The target is a YebC/PmpR family DNA-binding transcriptional regulator from Gammaproteobacteria.

Target sequence, possibly a single domain: NLGTDGSVAYMFEHKGQISFAPGVDEEALMDAALEAGADDVVVNDDGSIDVFTTFADFISVNEALAAAGFKGDEAEVTMIPSTTATLDLET

Starting nanobody, numbered sequentially along the chain: QVQLQESGGGLVQAGGSLRLSCAASGSISSFLFMTWYRQAPGKQREWVATMNSEGYTEYASSVEGRFTLSRDNAKNTVYLQMNSLKPEDTAVYYCNLMTRSDYYWGQGTQVTVSS

Structure prediction before any mutation:
């Protein structure tokens, strides 16, 4: 916990990550992932797409994407910087 | 191709403990996630806890501090130790194994916590 020291502090969260190779319909994938409850969708410079979820939602998001016709190429755990409620920048 | 068998459920008094097992059949060379879910009658499936291939664990806030995941790699088995059980923990508990390309569900084991 770093929030009490006053400067910029970040905490990291473990997230589920589902990766898609270039060539999928980016707009349709993003819409389906966010509707299913994904935390974020990142389209990379090479056209590949990464979908991030909490561990709680990982299986349900993966199931919803598969039902919509999007099967990910690779699943993994990743560390994503996040801001916690204990990080107070403006009060 | 992978079959999961949960065991260890049963009837227990509030405040008691149970240990659930999820044993995988066949060869499991790598899995990314082993997850417990539970489902009470008339409710949506609820995530309980996840362990990844490196042993990192996360728990739902409703069970954190009371439930503990562990594993025995030689037996391809994950355990859920459930302490300080409450009536609201009553549910069918399901094990899920996620590999890189597929996921598998067990049949579930009933846990009933009486007051």
């Amino acid at each position: 916990n770093l929030g009490t020291d006053g400067s910029v502090a970040y905490m990291f969260e473990h997230k589920g990550q589902i990766s898609f190779a270039p060539g999928v319909d980016e707009e349709a994938l993003m819409d389906a992932a966010l509707e299913a409850g994904a935390d974020d969708v990142v389209v990379n410079d090479d056209g590949s797409i990464d979908v991030f979820t909490t561990f709680a939602d990982f299986i349900s998001v993966n199931e919803a994407l598969a039902a919509a016709g999007f099967k990910g190429d690779e699943a993994e755990v990743t560390m994503i910087p996040s801001t916690t409620a204990t990080l107070d920048l403006e009060t | 191709q992978v079959q999961l068998q949960e065991s260890g459920g049963g009837l227990v008094q509030a405040g008691g403990s149970l240990r659930l097992s999820c044993a995988a059949s066949g060869s499991i060379s790598s899995f990314l996630f082993m997850t417990w879910y539970r489902q009470a009658p008339g409710k949506q499936r609820e995530w309980v806890a996840t362990m990844n291939s490196e042993g990192y664990t996360e728990y739902a806030s409703s069970v954190e501090g009371r439930f503990t995941l562990s594993r025995d790699n030689a037996k391809n088995t994950v355990y859920l130790q459930m302490n300080s059980l409450k009536p609201e923990d009553t549910a069918v508990y399901y094990c899920n194994l996620m590999t890189r390309s597929d996921y598998y569900w067990g049949q579930g084991t009933q846990v009933t916590v009486s007051s």

All structures and binding effects described here are predicted by computation, not measured.

Does the binder tolerate Y to H at position 56 with D to Q at position 102 without losing affinity? No, affinity is predicted to fall. Neither the starting design nor this CDR2 and CDR3 variant has a reliable pose on the target, so contacts cannot explain why.

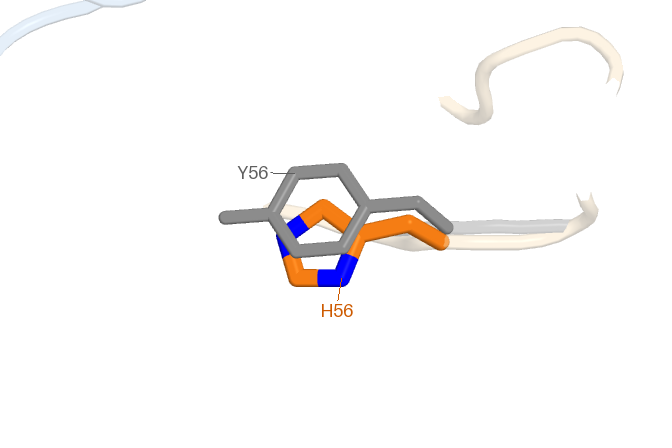
Y to H at position 56, with the old binder overlaid on the new pose and no target residue near enough to draw; close-ups show old side chains in gray, new ones in orange and target residues in blue. Throughout, dashed lines are the polar contacts of just the one model drawn; the description keeps to bonds found in a majority of the models.

Does E to M at position 58 favour binding or disfavour it? It disfavours it, in the prediction. CDR2 trades a negative charge for a flexible hydrophobic chain, but the binder's placement stays uncertain.

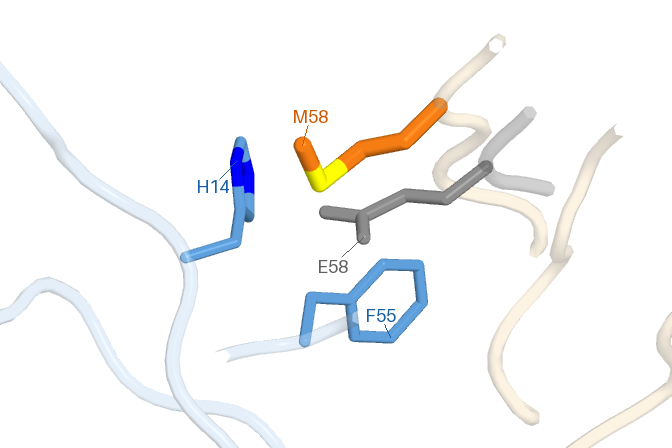
E to M at position 58, with target H14 and F55.

Would ordering F to D at position 33 with Y to S at position 56 give me a better binder? No, expect a worse one. Two aromatic rings, in CDR1 and CDR2, become small polar groups, and no dependable pose emerges.

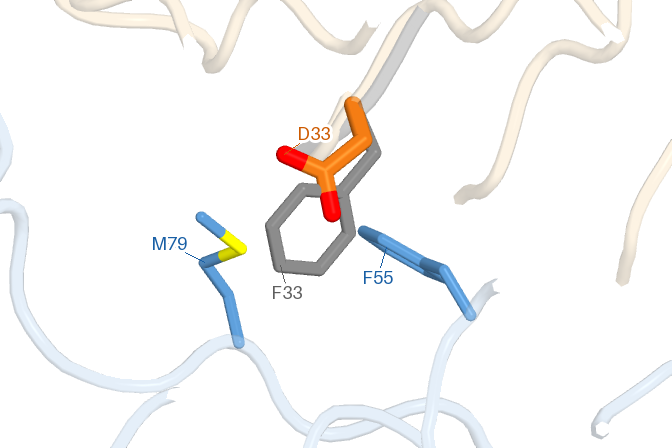
F to D at position 33, old binder overlaid on the new pose, with target F55 and M79.

Is Y to D at position 56 with M to E at position 98 beneficial, detrimental or neutral? Detrimental, as computed. CDR2 and CDR3 each gain an acidic residue, with no trustworthy interface to interpret.

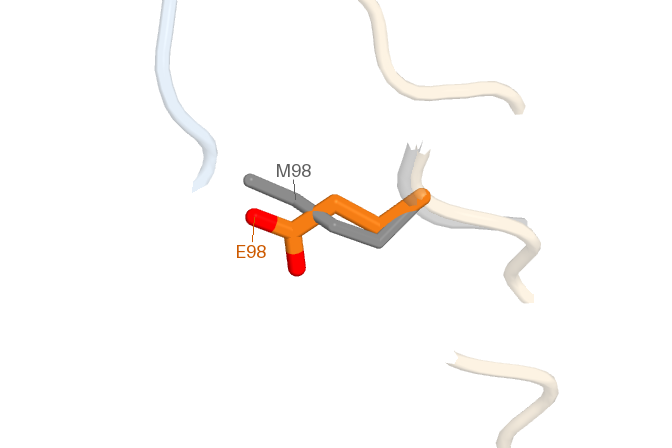
M to E at position 98, old binder overlaid on the new pose, with no target residue within drawing range.

My colleague asks how N to R at position 52 with S to D at position 101 compares with the incumbent; what is your opinion? It is predicted to bind more poorly. These new charges in CDR2 and CDR3 leave the pose unresolved, and the starting design remains the incumbent.

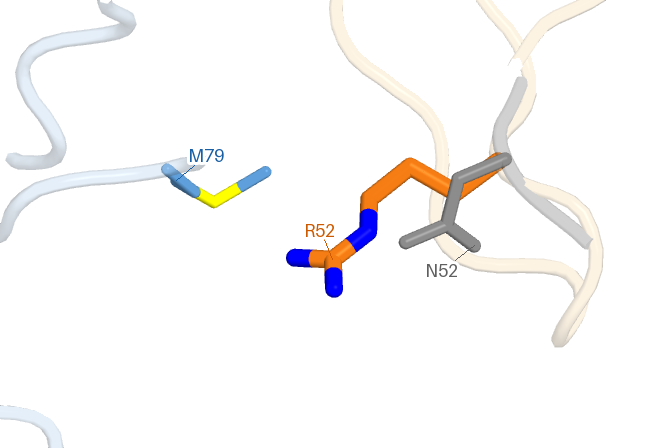
N to R at position 52, old binder overlaid on the new pose, with target M79.

Would N to I at position 52 with S to I at position 101 hurt how the binder sticks? No, it should help greatly, and a credible pose now appears. Binder I52 rests against target F55 and V77, while I101 hydrogen-bonds to target K71 through backbone. Covering hydrophobic surface plausibly anchors CDR2, though the two mutations cannot be credited separately. This variant becomes the incumbent.

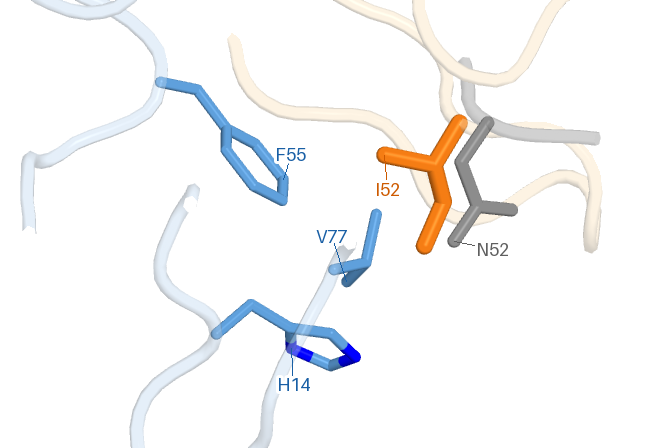
N to I at position 52, with target H14, F55 and V77.

Is T to M at position 50 with Y to F at position 56 tolerated? No, predicted affinity drops sharply. Binder M50 touches target F55, as threonine does. Position 56, without its hydroxyl, keeps target H14 but loses F55, and binder F33 loses F55 too. The longer methionine may disturb the packing around that ring, but either CDR2 mutation could be responsible.

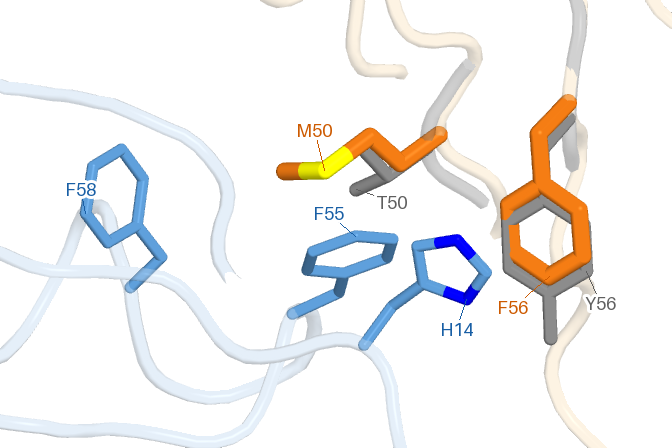
Y to F at position 56 and T to M at position 50, with target H14, F55 and F58.

Do L to S at position 32 and E to Y at position 58 favour or disfavour binding? They strongly disfavour it in the model. Where binder L32 only grazes target A75 and E76, serine hydrogen-bonds to the A75 backbone. Binder Y58 keeps glutamate's contact with target F55 and adds packing and a hydrogen bond with H14. However, binder Y56 leaves target F55 and R100 stops packing against E74, losses that the new bonds apparently cannot offset.

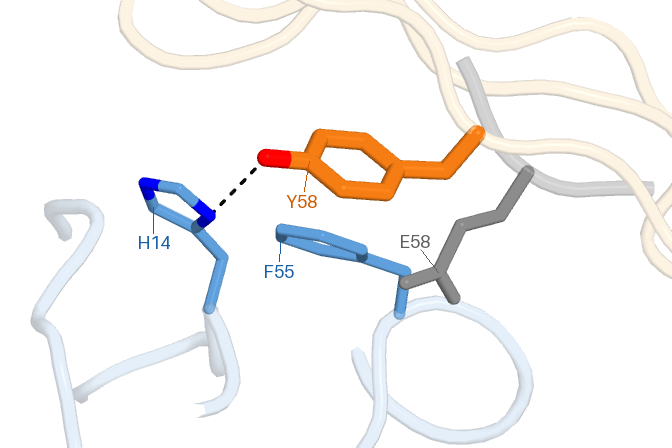
E to Y at position 58, with target H14 and F55.

Would I get a better binder by ordering F to L at position 33 with S to N at position 53? Yes, a better one is predicted. Binder F33 reaches target G16, F55, F58, E76 and V77; leucine keeps only F55 and F58, but neighbouring L32 now settles against A75 and E76. Position 53 makes no lasting contact either way. A smaller hydrophobe may let CDR1 seat better, although neither mutation is tested alone. Both carry forward.

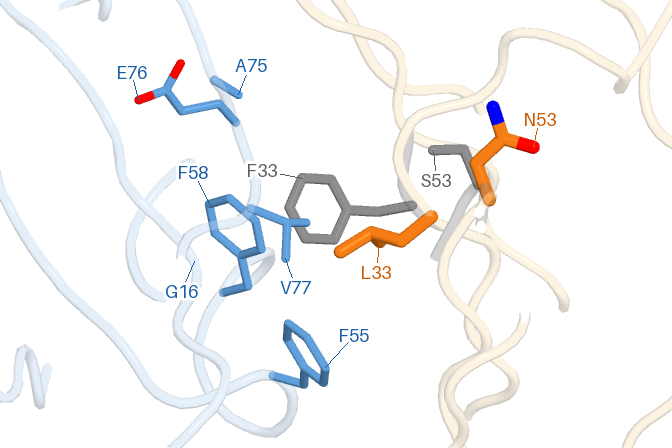
F to L at position 33 and S to N at position 53, with target G16, F55, F58, A75, E76 and V77.

Which label fits Y to L at position 56 with I to P at position 101: beneficial, detrimental or neutral? Detrimental, by prediction. Binder L56 retains target H14 but loses F55. Proline lies against target E74, whereas isoleucine skims K71 and D73. Binder L33 gains target V77 and D102 forms a salt bridge with K71, but R100 loses its backbone hydrogen bond to A75. Either the missing ring or a stiffer CDR3 could be the cost.

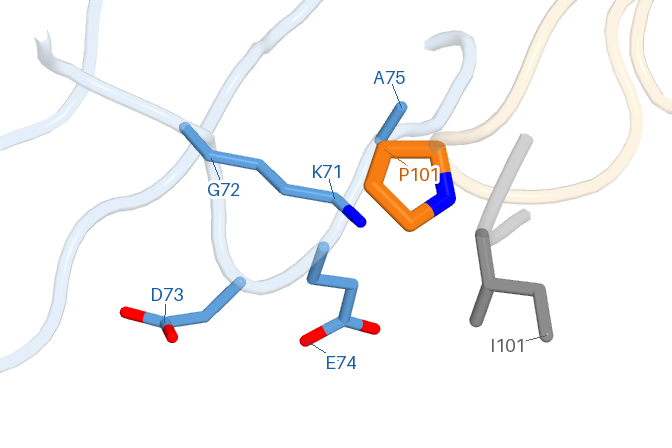
I to P at position 101, with target K71 through A75.

A colleague wonders how T to Q at position 50 with R to T at position 100 fares; what do you think? Computed binding is weaker. Binder Q50 keeps target F55 and adds a hydrogen bond to its backbone. T100 gives up arginine's packing and salt bridge with target E74 and its backbone bond to A75, merely brushing both. CDR1 gains contacts, but binder M98, Y103 and W105 all leave target I59, suggesting an unfavourable shift along that helix.

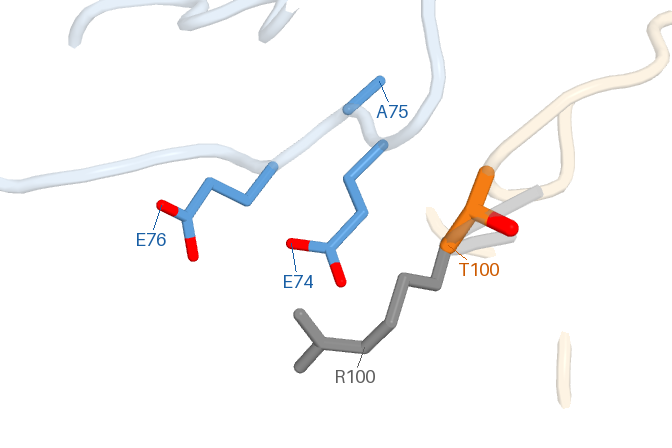
R to T at position 100, with target E74, A75 and E76.

Would T to V at position 50 hurt binding? Yes, it is predicted to. Both residues sit against target F55, so contacts do not explain the loss. Valine has nearly threonine's shape, which hints that the hydroxyl matters.

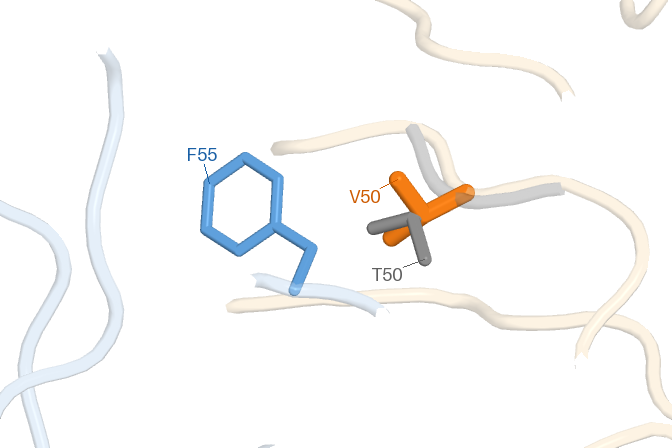
T to V at position 50, with target F55.

Is M to F at position 98 tolerated without loss of affinity? Yes, and predicted affinity even improves. Phenylalanine keeps methionine's contacts with target F58 and I59 and extends to N62 and A75, so its broad ring probably fills the space between helix and strand better. Binder L33 gains target V77, I101 packs against E74, and D102 pairs with K71. R100 loses its E74 salt bridge and A75 backbone bond, which therefore seem dispensable. This is the new incumbent.

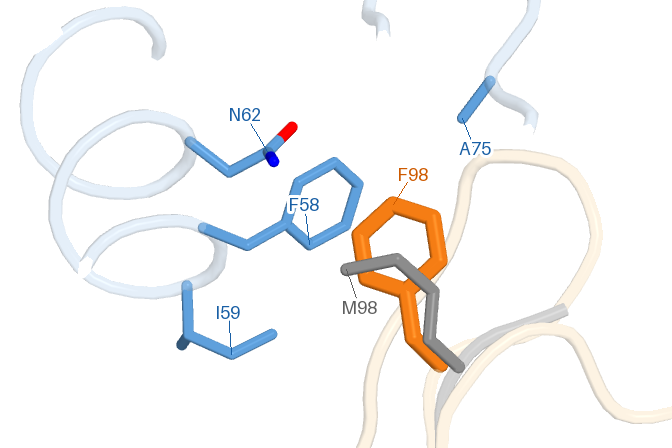
M to F at position 98, with target F58, I59, N62 and A75.

Does T to Y at position 50 favour binding or disfavour it? The prediction is strongly unfavourable. Tyrosine still touches target F55, but binder W47 and Y56 lose that ring and L33 loses V77, although R100 regains its A75 backbone bond. The bulky side chain probably crowds out its neighbours.

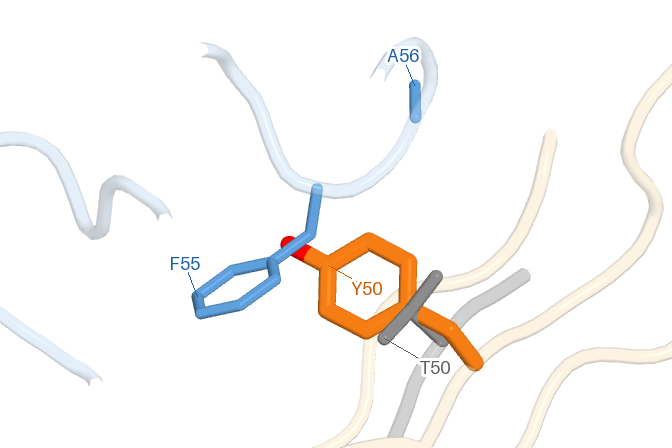
T to Y at position 50, with target F55 and A56.

Would ordering Y to T at position 56 with I to D at position 101 improve on what I have? No, expect a much worse binder. T56 holds target H14 but not F55, and binder I52 picks up H14. D101 loses isoleucine's packing against target E74 and only skims K71 and D73. Repulsion from acidic D73 and E74 may compound the loss of the tyrosine.

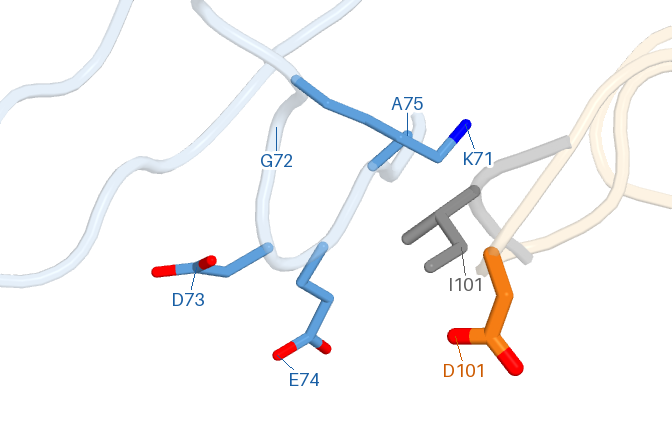
I to D at position 101, with target K71 through A75.

Should N to W at position 96 with R to M at position 100 be called beneficial, detrimental or neutral? Severely detrimental, as modelled. In the incumbent, N96 lies against target I59 and R100 just reaches A75; the variant has no reliable pose at all. Tryptophan may be too large beside the helix, though the removed charge could also matter.

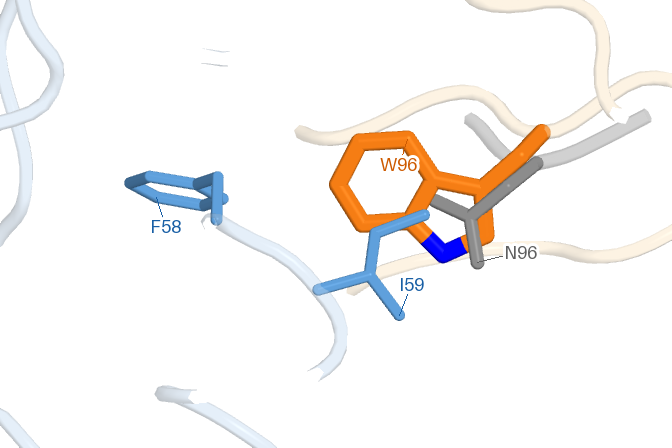
N to W at position 96, with target F58 and I59.

My colleague wants an opinion on Y to R at position 56; how does it compare? It is predicted to bind far more poorly. Arginine keeps target H14 and adds a hydrogen bond to it, but loses F55. Binder I52 gains target H14 and R100 regains its A75 backbone bond, while L32 loses A75 and F98 loses I59 and N62. Tyrosine's span across H14 and F55 seems to help position the whole binder.

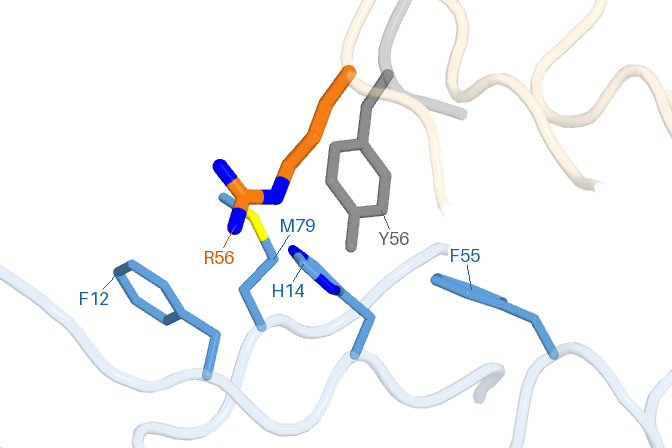
Y to R at position 56, with target F12, H14, F55 and M79.

The best design overall carries L33, I52, N53, F98 and I101, and is predicted to bind far better than the start, in a confidently modelled pose.

Final sequence: QVQLQESGGGLVQAGGSLRLSCAASGSISSFLLMTWYRQAPGKQREWVATMINEGYTEYASSVEGRFTLSRDNAKNTVYLQMNSLKPEDTAVYYCNLFTRIDYYWGQGTQVTVSS

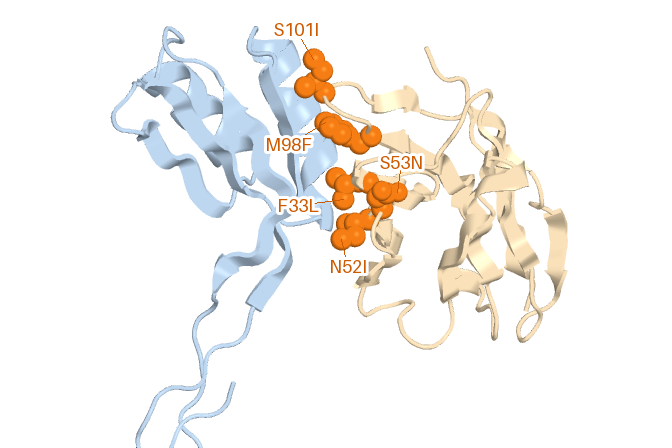
The final complex, with the target pale blue, the binder pale orange and side chains that differ from the start as orange spheres.

So what does this target want from a binder? The predictions favour closely fitted, largely hydrophobic cover over its helical F55, F58 and I59. Binder L33, W47, T50, I52, Y56 and E58 surround target F55, while Y37, N96, F98, Y103 and W105 cover I59. Aliphatic side chains at 32, 33 and 52 meet target V77. The preferred choices include a small threonine at 50, tyrosine at 56 and an aromatic ring at 98.

Polar contacts complete the modelled interface: binder D102 pairs with target K71, framework R45 bonds to S60 and E63, and W105 bonds to E63. The predictions argue against replacing T50 or Y56 and, less certainly because the mutations come in pairs, against bulk at 96 or an acid at 101. They also disfavour gaining a hydrogen bond at the expense of packing around target F55 and I59.